The starting design is a 123-residue nanobody (VHH) directed at a PqqD family protein from Enterococcus.

Target sequence: MKLNKAISYEKLGNTIYLSSDEGIFLLENEVATYIFDLLTKEQTIKEIKLKVKEKFSHANELTKEGTDLFIENFLTDLSKRSIVC

Starting nanobody: EVQLVESGGGLVQPGGSLRLSCAASGFTITASDIIGWVRRAPGKGEELVAYIYQARGKTWYADSVKGRFTISADISKNTAYLQMNSLRVEDTAVYYCARMVLLGFGSDDRDYWGQGTLVTVSS

Folding the sequences together gives this model.
Amino acid sequence: MKLNKAISYEKLGNTIYLSSDEGIFLLENEVATYIFDLLTKEQTIKEIKLKVKEKFSHANELTKEGTDLFIENFLTDLSKRSIVC
Amino acid sequence: EVQLVESGGGLVQPGGSLRLSCAASGFTITASDIIGWVRRAPGKGEELVAYIYQARGKTWYADSVKGRFTISADISKNTAYLQMNSLRVEDTAVYYCARMVLLGFGSDDRDYWGQGTLVTVSS
Repeated sequence: MKLNKAISYEKLGNTIYLSSDEGIFLLENEVATYIFDLLTKEQTIKEIKLKVKEKFSHANELTKEGTDLFIENFLTDLSKRSIVC
Repeated sequence: EVQLVESGGGLVQPGGSLRLSCAASGFTITASDIIGWVRRAPGKGEELVAYIYQARGKTWYADSVKGRFTISADISKNTAYLQMNSLRVEDTAVYYCARMVLLGFGSDDRDYWGQGTLVTVSS
């Protein structure tokens, strides 16, 4: 999966602004912002999970199960909103 | 019916000031809402101008307007505002207010947009 070409986005420091036919959105979560950056290229869900855990292994005190659930819910939300394809 | 209604646009000379209002109906603005102003000039894409997120004590401004524009919200009046000072010809656009969706929380929330108010800055 990767970002839909139809979206526009702009990085606003630690925040990402998204504009699409489906709406306007903000990303302010550091993990979510990192996942968004990965999706500028084709990624599998497994690759995303591995990279997130490597990047944030110590910093945010999330459990492995909590991190996987967050990633799955976030990617599902992006897919529902046609932000990824 | 959920609506956002912008007002306060108009024609103003360079260096002038305008105050835009964004009145919400059909829902109540809370400190947890993110309210933003987006502008579209003819032949250009959308530009996020400012947003306010009171629950986090956060305001944000585009570099093009920083120091000149101030966003605020009055929850008791269910209204957000954009104070625009030191206006320039480049600020000419249709200004939309929107309730923005914060991604990353698995919400089914949607954005809401106003119909826009025209600001023309011209000599």

All structures and binding outcomes here come from computation, not experiment. Residues are numbered sequentially along each chain, without an antibody numbering scheme.

The nanobody's CDR3 lies along a target strand running from Gly23 to Leu27. Binder Val101 and Leu103 form main-chain hydrogen bonds with target Leu26, whose side chain meets binder Ile34, Tyr51, Met100 and Leu102. Further along CDR3, Ser107 and Asp109 hydrogen-bond to Arg81 on a target helix. From CDR2, Tyr51 and Lys58 reach the target's loop residue Glu28. The framework also takes part, with Leu48, Trp60 and Trp113 resting against target Tyr17, Leu12 and Ile24, respectively.

Each trial edits the parent sequence, meaning the best design so far, and is compared with it.

## Trial 1: M100I and D111P

Together, the CDR3 edits M100I and D111P are predicted to boost binding greatly. Met100 touches target Tyr17, Ile24 and Leu26, whereas the branched Ile100 gives up Tyr17 and adds Phe25. Asp111 lies against target Gly23 and Ile24 and hydrogen-bonds to the Ile24 backbone, while Pro111 drops that bond and sits against Gly23 and Phe25. In the framework, Val38 now reaches target Ile24 and Trp113 reaches target Gly23.

A nonpolar ring plausibly suits this hydrophobic strand better than a carboxylate, although this trial cannot divide the credit. Both edits enter the parent sequence.

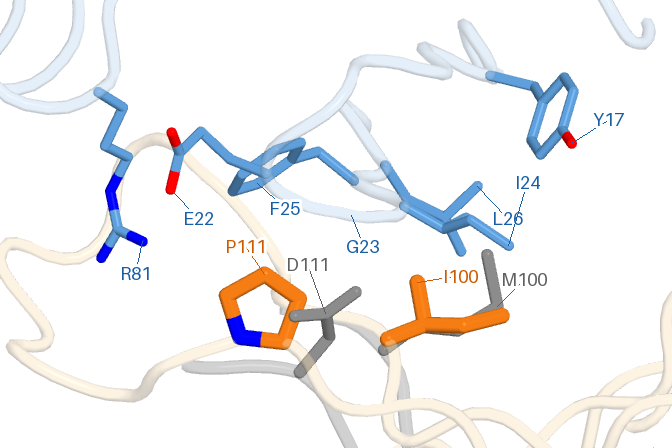
D111P and M100I, with old side chains in gray, new ones in orange, and target residues including Tyr17, Gly23, Ile24, Phe25 and Leu26 in blue. In every panel, a dashed line is a polar contact in that particular model; a bond that most other predictions lack is treated as absent in the text.

## Trial 2: I34Y and G104M

With I34Y in CDR1 and G104M in CDR3, the design ranks lower. Tyr34 keeps the isoleucine's contact with target Leu26 and adds a hydrogen bond to target Glu28, while binder Tyr51 loses its own bond to that glutamate. Gly104 grazes target Phe70 and Phe74, but the long Met104 finds no lasting contact. Either larger side chain may fit poorly, and neither is kept.

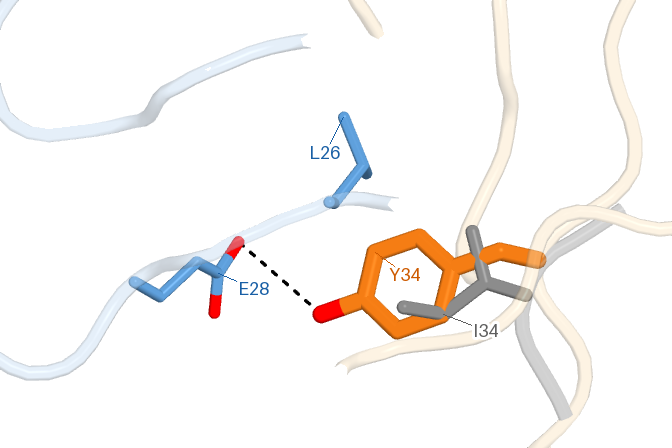
I34Y beside target Leu26 and Glu28.

## Trial 3: K58N and V101A

Combining K58N in CDR2 with V101A in CDR3 is expected to give a much weaker binder. Asn58 loses the lysine's salt bridge to target Glu28, and the hydrogen bond from binder Tyr51 to Glu28 also goes. Ala101 retains the main-chain bonds to target Ile24 and Leu26 and still touches Phe25. Alanine offers less nonpolar surface than valine and favors a strand conformation less, which could matter here, but the effects of the two edits are not separated. The parent sequence stands.

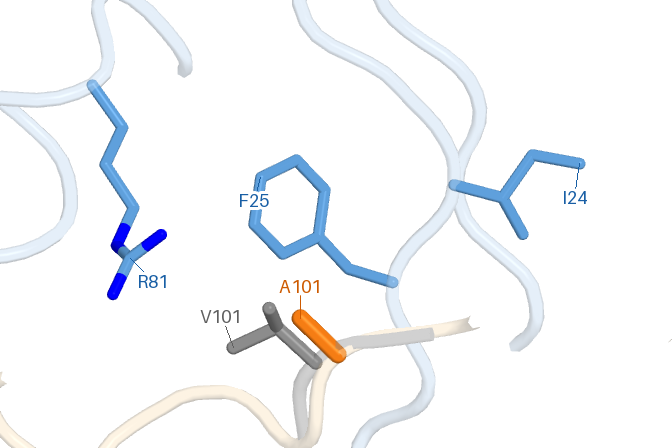
V101A with target Ile24, Phe25 and Arg81.

## Trial 4: R99W

R99W, at the start of CDR3, is predicted to diminish binding. Arginine and tryptophan both make only glancing contact with target Ile24, so the contacts do not explain the drop. The bulky indole may be awkward within the nanobody itself. Arg99 stays.

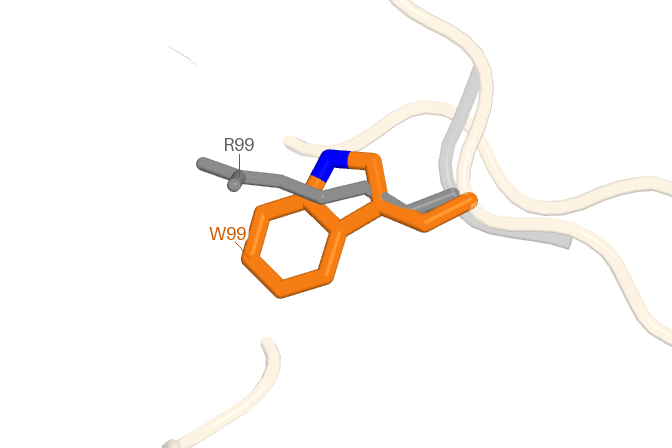
R99W, with no target residue near enough to be drawn.

## Trial 5: F105T

The CDR3 edit F105T ranks higher than the parent sequence. Neither residue has a steady contact with the target. Elsewhere, binder Leu103 gains contact with Leu78 on the target helix, while binder Tyr51 loses its hydrogen bond to target Glu28 and binder Trp113 loses touch with target Gly23. The benefit seems indirect, perhaps because a small polar residue lets the loop settle better against the helix. Thr105 is carried forward.

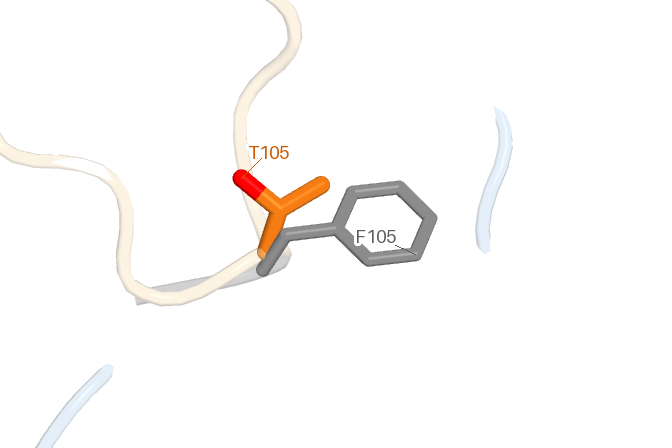
F105T, with no target residue within drawing range.

## Trial 6: L102V and P111E

A design carrying L102V and P111E, both in CDR3, ranks far lower. In the parent sequence, Leu102 lies against target Leu26 and Glu28, and Pro111 against Gly23 and Phe25. The variant cannot be placed reliably on the target, so its contacts are unknown. Shortening one nonpolar side chain and putting a charge beside the hydrophobic strand could each do harm. Both edits are dropped.

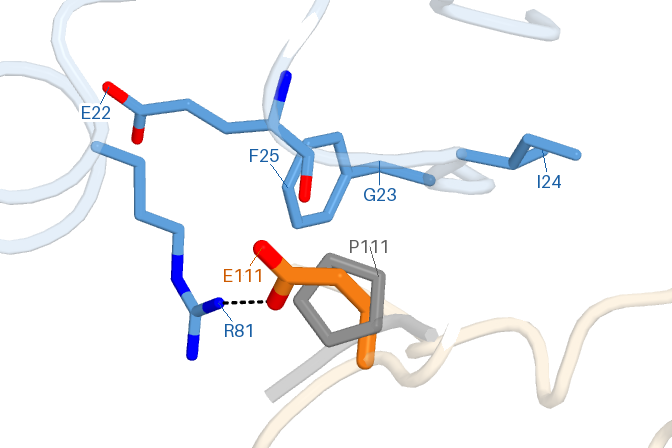
P111E with target Glu22, Gly23, Ile24, Phe25 and Arg81.

## Trial 7: K58S and P111N

Pairing K58S with P111N is predicted to diminish binding sharply. Ser58 makes no steady contact in place of the salt bridge to target Glu28. Asn111 keeps target Gly23 and hydrogen-bonds to the Ile24 backbone but loses Phe25, and binder Leu103 parts from target Leu78. The new hydrogen bond evidently does not cover the combined losses, and the parent sequence is unchanged.

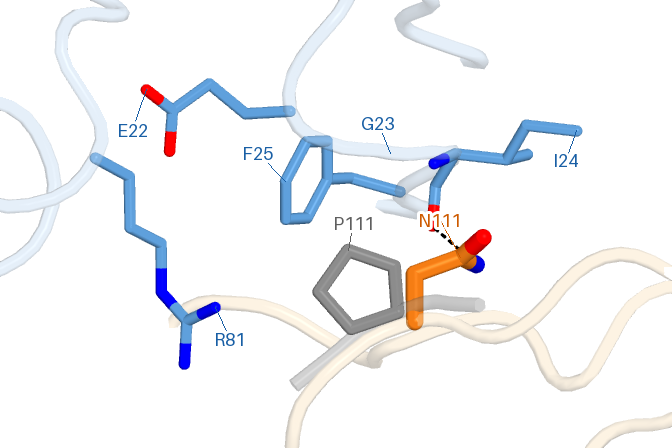
P111N near target Gly23, Ile24 and Phe25.

## Trial 8: L103I

The L103I variant is expected to be a weaker binder. Leu103 in CDR3 sits between the target's strand and helix, touching Phe25, Leu78, Arg81 and Ile83. Ile103 keeps Phe25, Leu78 and the main-chain bond to Leu26, but exchanges Arg81 and Ile83 for Leu27 and Phe74. Binder Tyr51 also regains its hydrogen bond to target Glu28.

Because the two side chains are isomers, shape is the likely cause: branching next to the backbone seems to suit this site less well. Leu103 is retained.

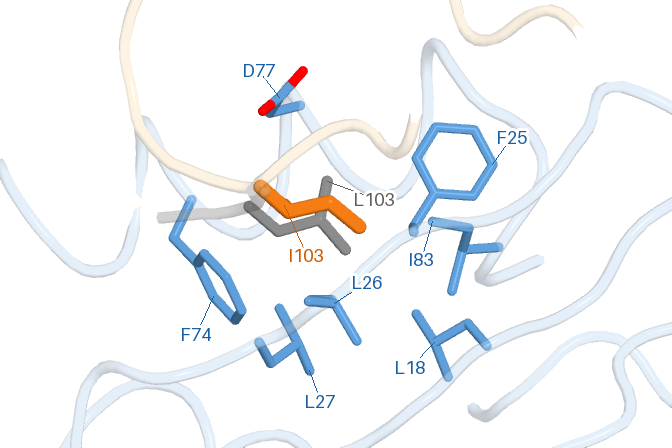
L103I among target Phe25, Leu26, Leu27, Phe74 and Ile83.

## Trial 9: Y51W

Making the Y51W edit in CDR2 leaves the design ranked lower. Tyr51 rests on target Leu26, and Trp51 touches both Leu26 and Glu28. The added contact does not account for the decline, though a larger ring next to a carboxylate might crowd it or shield it from water. The parent sequence keeps Tyr51.

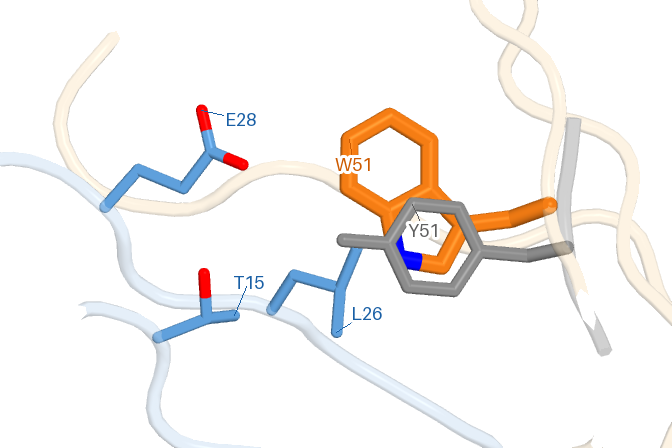
Y51W with target Thr15, Leu26 and Glu28.

## Trial 10: P111D

P111D, which restores the starting residue, is predicted to diminish binding greatly. Asp111 touches target Gly23 and Ile24 and bonds to the Ile24 backbone, but lacks the proline's contact with Phe25. Binder Val38 loses target Ile24, binder Leu103 loses target Leu78, and binder Glu46 loses a hydrogen bond to target Tyr17. Binder Lys58 gains one to target Thr15.

This edit isolates position 111 and suggests that proline supplies much of the gain in trial 1. Its ring may both cover Phe25 and hold CDR3 in a shape that supports more distant contacts. Pro111 stays.

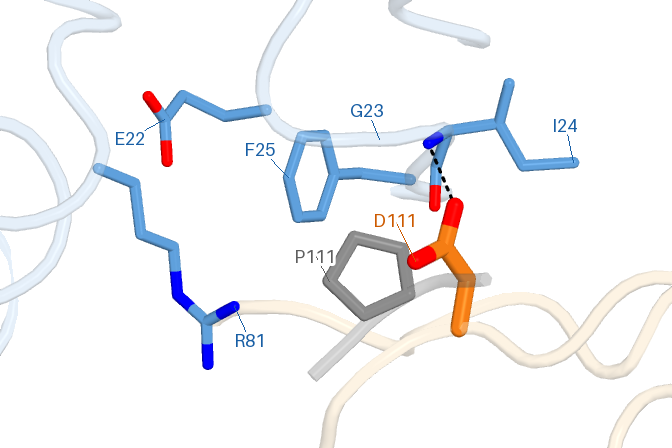
P111D alongside target Glu22, Gly23, Ile24 and Phe25.

## Trial 11: S32G and Q54R

With S32G in CDR1 and Q54R in CDR2, the ranking is about the same. Neither position engages the target steadily before or after, which probably explains the tolerance. Binder Leu103 loses its contact with target Arg81 at no evident cost. The edits are not adopted.

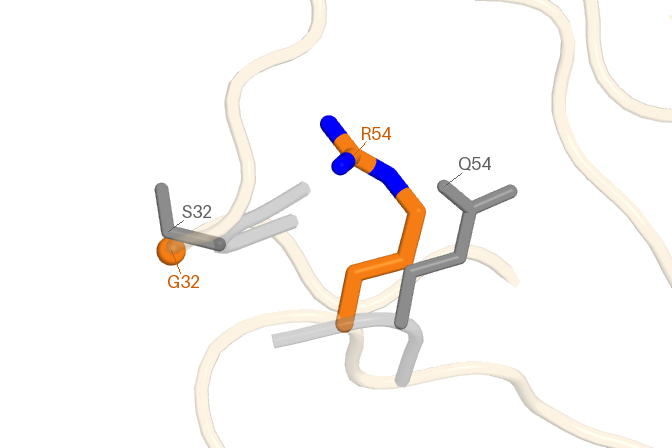
S32G and Q54R, with no target residue close enough to show.

## Trial 12: R99K

R99K leaves predicted binding essentially unchanged. Lysine, like arginine, only brushes target Ile24. Unlike the tryptophan of trial 4, it preserves a flexible, positively charged side chain, which may be what this position at the base of CDR3 prefers. The parent sequence keeps Arg99.

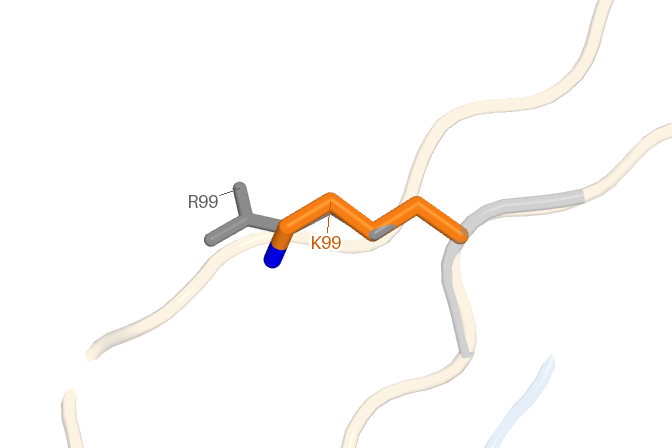
R99K, with no target residue near enough to appear.

## Trial 13: V101N and S107T

The CDR3 edits V101N and S107T are expected to produce a much weaker binder. In the parent sequence, Val101 pairs its backbone with target Ile24 and Leu26 and leans on Phe25, while Ser107 has a backbone hydrogen bond with target Arg81. The variant yields no trustworthy bound arrangement to compare. A polar asparagine may disrupt the strand pairing, in line with the loss of valine in trial 3, but Thr107 could also contribute. Neither is kept.

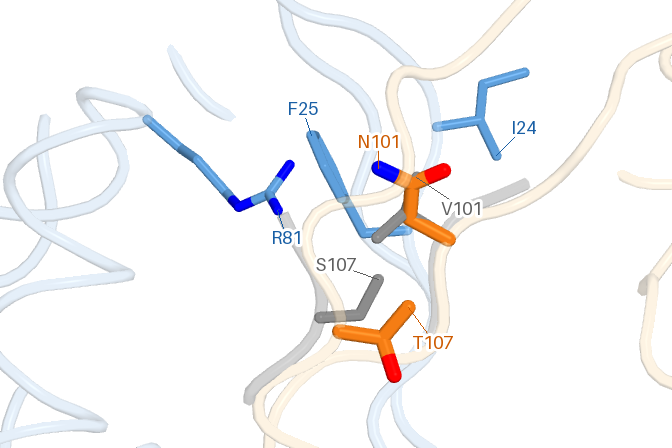
V101N and S107T with target Ile24, Phe25 and Arg81.

## Trial 14: V101M and P111I

V101M together with P111I ranks far lower. Met101 preserves the valine's main-chain bonds and its contact with target Phe25. Ile111 touches target Glu22 and Gly23 instead of Gly23 and Phe25. At the target helix, Leu78 loses binder Leu103, and Arg81 loses its backbone hydrogen bond with binder Asp109.

Both new residues are nonpolar, so hydrophobicity alone appears insufficient, and shape probably matters at one or both positions. The parent sequence is retained.

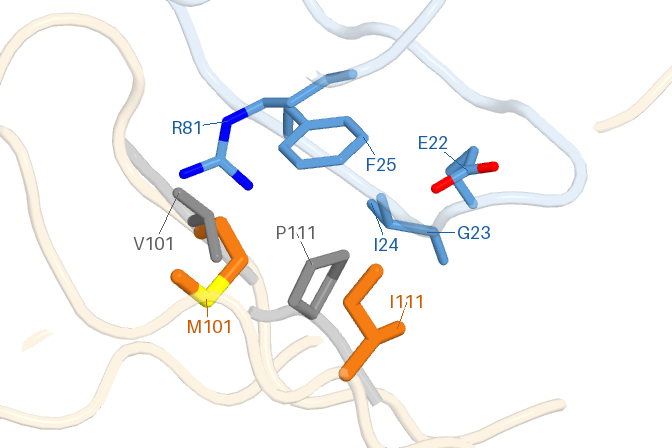
V101M and P111I with target Glu22, Gly23, Ile24, Phe25 and Arg81.

## Trial 15: D33T

The CDR1 edit D33T ranks about level with the parent sequence. Neither aspartate nor threonine holds a contact with the target, so the negative charge here seems to matter little. The parent sequence remains as it is.

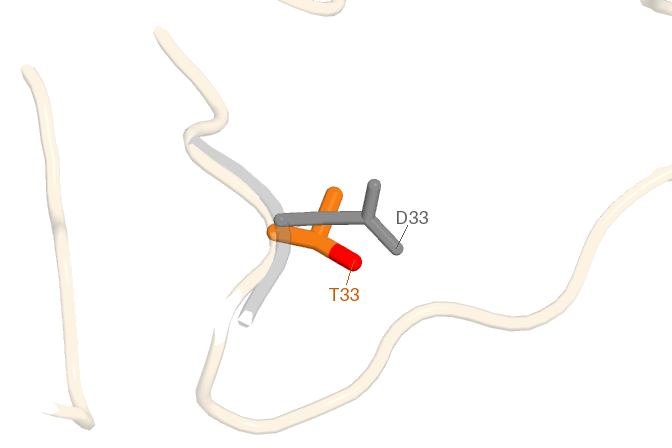
D33T, with no target residue close enough to be included.

## Trial 16: K58V

K58V is predicted to have little effect on binding. Val58 has no steady target contact, so the salt bridge to Glu28 disappears, and binder Leu103 also loses target Leu78. The salt bridge therefore looks dispensable. This points toward V101A and P111N as the main problems in trials 3 and 7, although asparagine and serine at position 58 need not behave like valine. Lys58 stays.

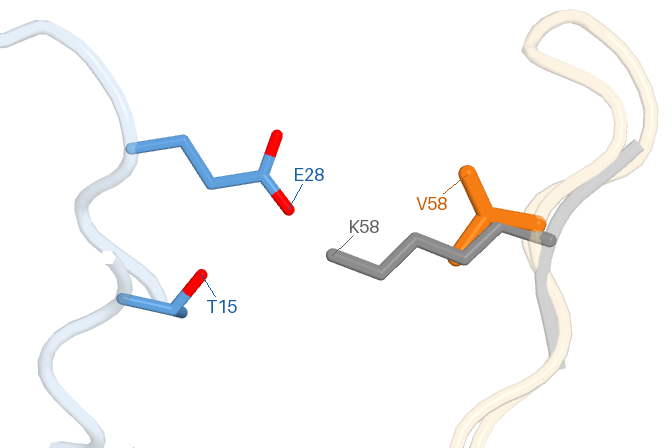
K58V near target Thr15 and Glu28.

## Trial 17: L103V and D109N

The CDR3 pair L103V and D109N is expected to make a weaker binder. Val103 keeps target Phe25, Leu78 and the main-chain bond to Leu26, and adds Leu27, but no longer reaches Arg81 or Ile83. Asn109 preserves the backbone hydrogen bond with target Arg81, and binder Gly104 gains one with target Asp77.

Valine loses the same contacts as isoleucine in trial 8, again suggesting that leucine's shape matters, though removing a negative charge near Arg81 may also count. Both edits are set aside.

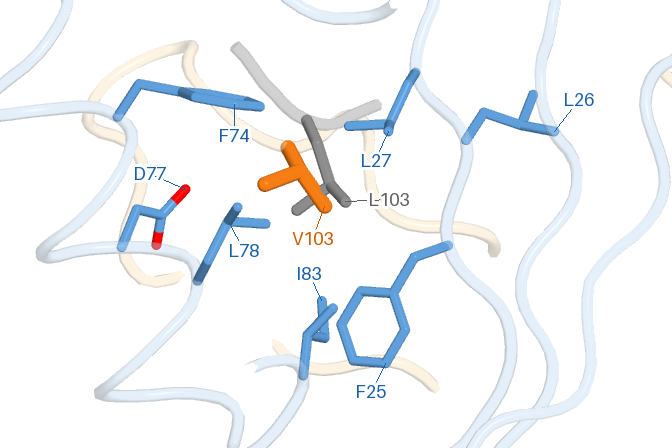
L103V among target Phe25, Leu27, Asp77, Leu78 and Ile83.

## Trial 18: D33T and G104A

Joining D33T in CDR1 with G104A in CDR3 is predicted to boost binding. Position 33 still has no steady target contact. Where Gly104 only skims target Leu27, Phe70 and Phe74, Ala104 sits against the two helix phenylalanines. Binder Trp113 regains target Gly23, while binder Leu103 loses target Leu78.

Since D33T alone is neutral in trial 15, the alanine is the likely source of the gain. A methyl group seems to fit an aromatic patch that the methionine of trial 2 does not engage. Both edits enter the parent sequence.

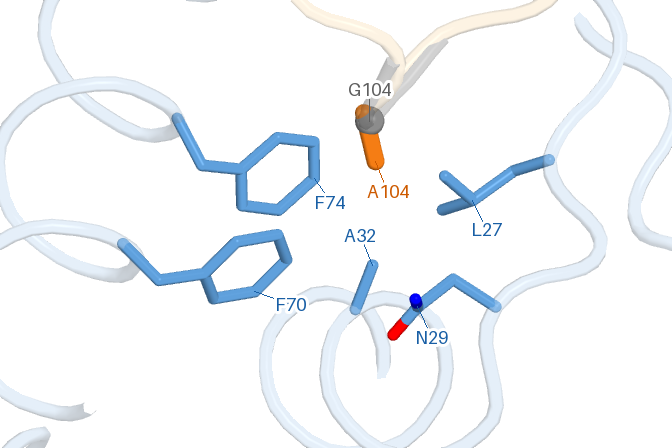
G104A with target Leu27, Phe70 and Phe74.

## Trial 19: D108I

After the CDR3 edit D108I, the design ranks about the same. Either residue makes only marginal contact with target Arg81, and a new hydrogen bond from binder Trp113 to the backbone of target Ser20 brings no clear benefit. Position 108 appears peripheral enough to accept a charged or a nonpolar side chain. The edit is not carried forward.

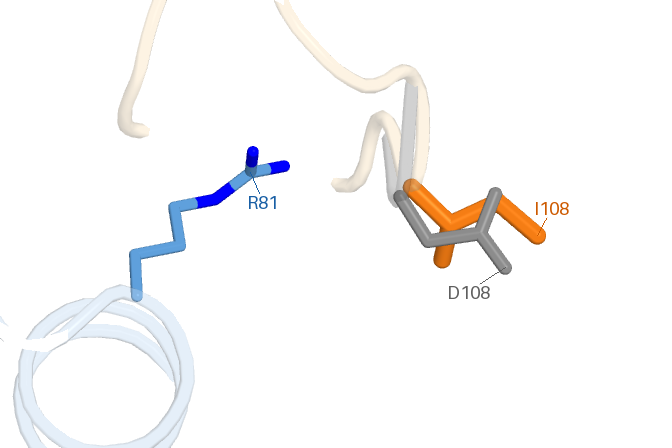
D108I near target Arg81.

## The final design and what the target favors

The best design is the one from trial 18, which carries D33T, M100I, G104A, F105T and D111P. It ranks far higher than the starting design, and its interface is predicted with confidence.

Final nanobody: EVQLVESGGGLVQPGGSLRLSCAASGFTITASTIIGWVRRAPGKGEELVAYIYQARGKTWYADSVKGRFTISADISKNTAYLQMNSLRVEDTAVYYCARIVLLATGSDDRPYWGQGTLVTVSS

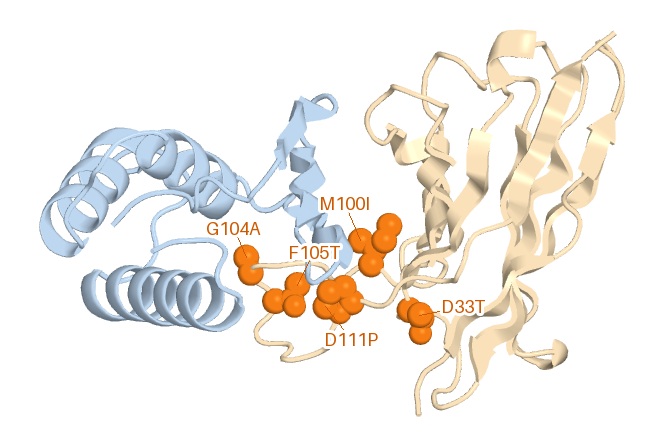
The whole final complex, with the target in pale blue, the binder in pale orange, and side chains that differ from the start as orange spheres.

The predictions favor a binder that pairs its CDR3 backbone with the target strand at Ile24 and Leu26 and covers that strand with well-fitted nonpolar side chains. Binder Ile100, Val101, Leu102, Leu103 and Pro111 form this core, supported by Tyr51 and by framework Leu48, Trp60 and Trp113. Single edits give the clearest support to proline at 111, against target Gly23 and Phe25, to leucine at 103, reaching target Arg81 and Ile83, and to tyrosine over tryptophan at 51. Every replacement of Val101 ranks far lower, though each comes with a second edit, and Ile100 and Leu102 are likewise never tested alone.

Toward the target helix, the predictions favor a small alanine at binder position 104, against target Phe70 and Phe74, and threonine over phenylalanine at 105. Binder positions 32, 33, 54 and 108 tolerate the edits tried, position 99 accepts lysine, and the salt bridge from Lys58 appears optional.

The predictions disfavor replacing Pro111, with aspartate the clearest case, as well as beta-branched residues at 103 and tryptophan at 51 or 99. For predicted binding to this target, an extra hydrogen bond or a larger side chain seems to count for less than a close nonpolar fit along the paired strands.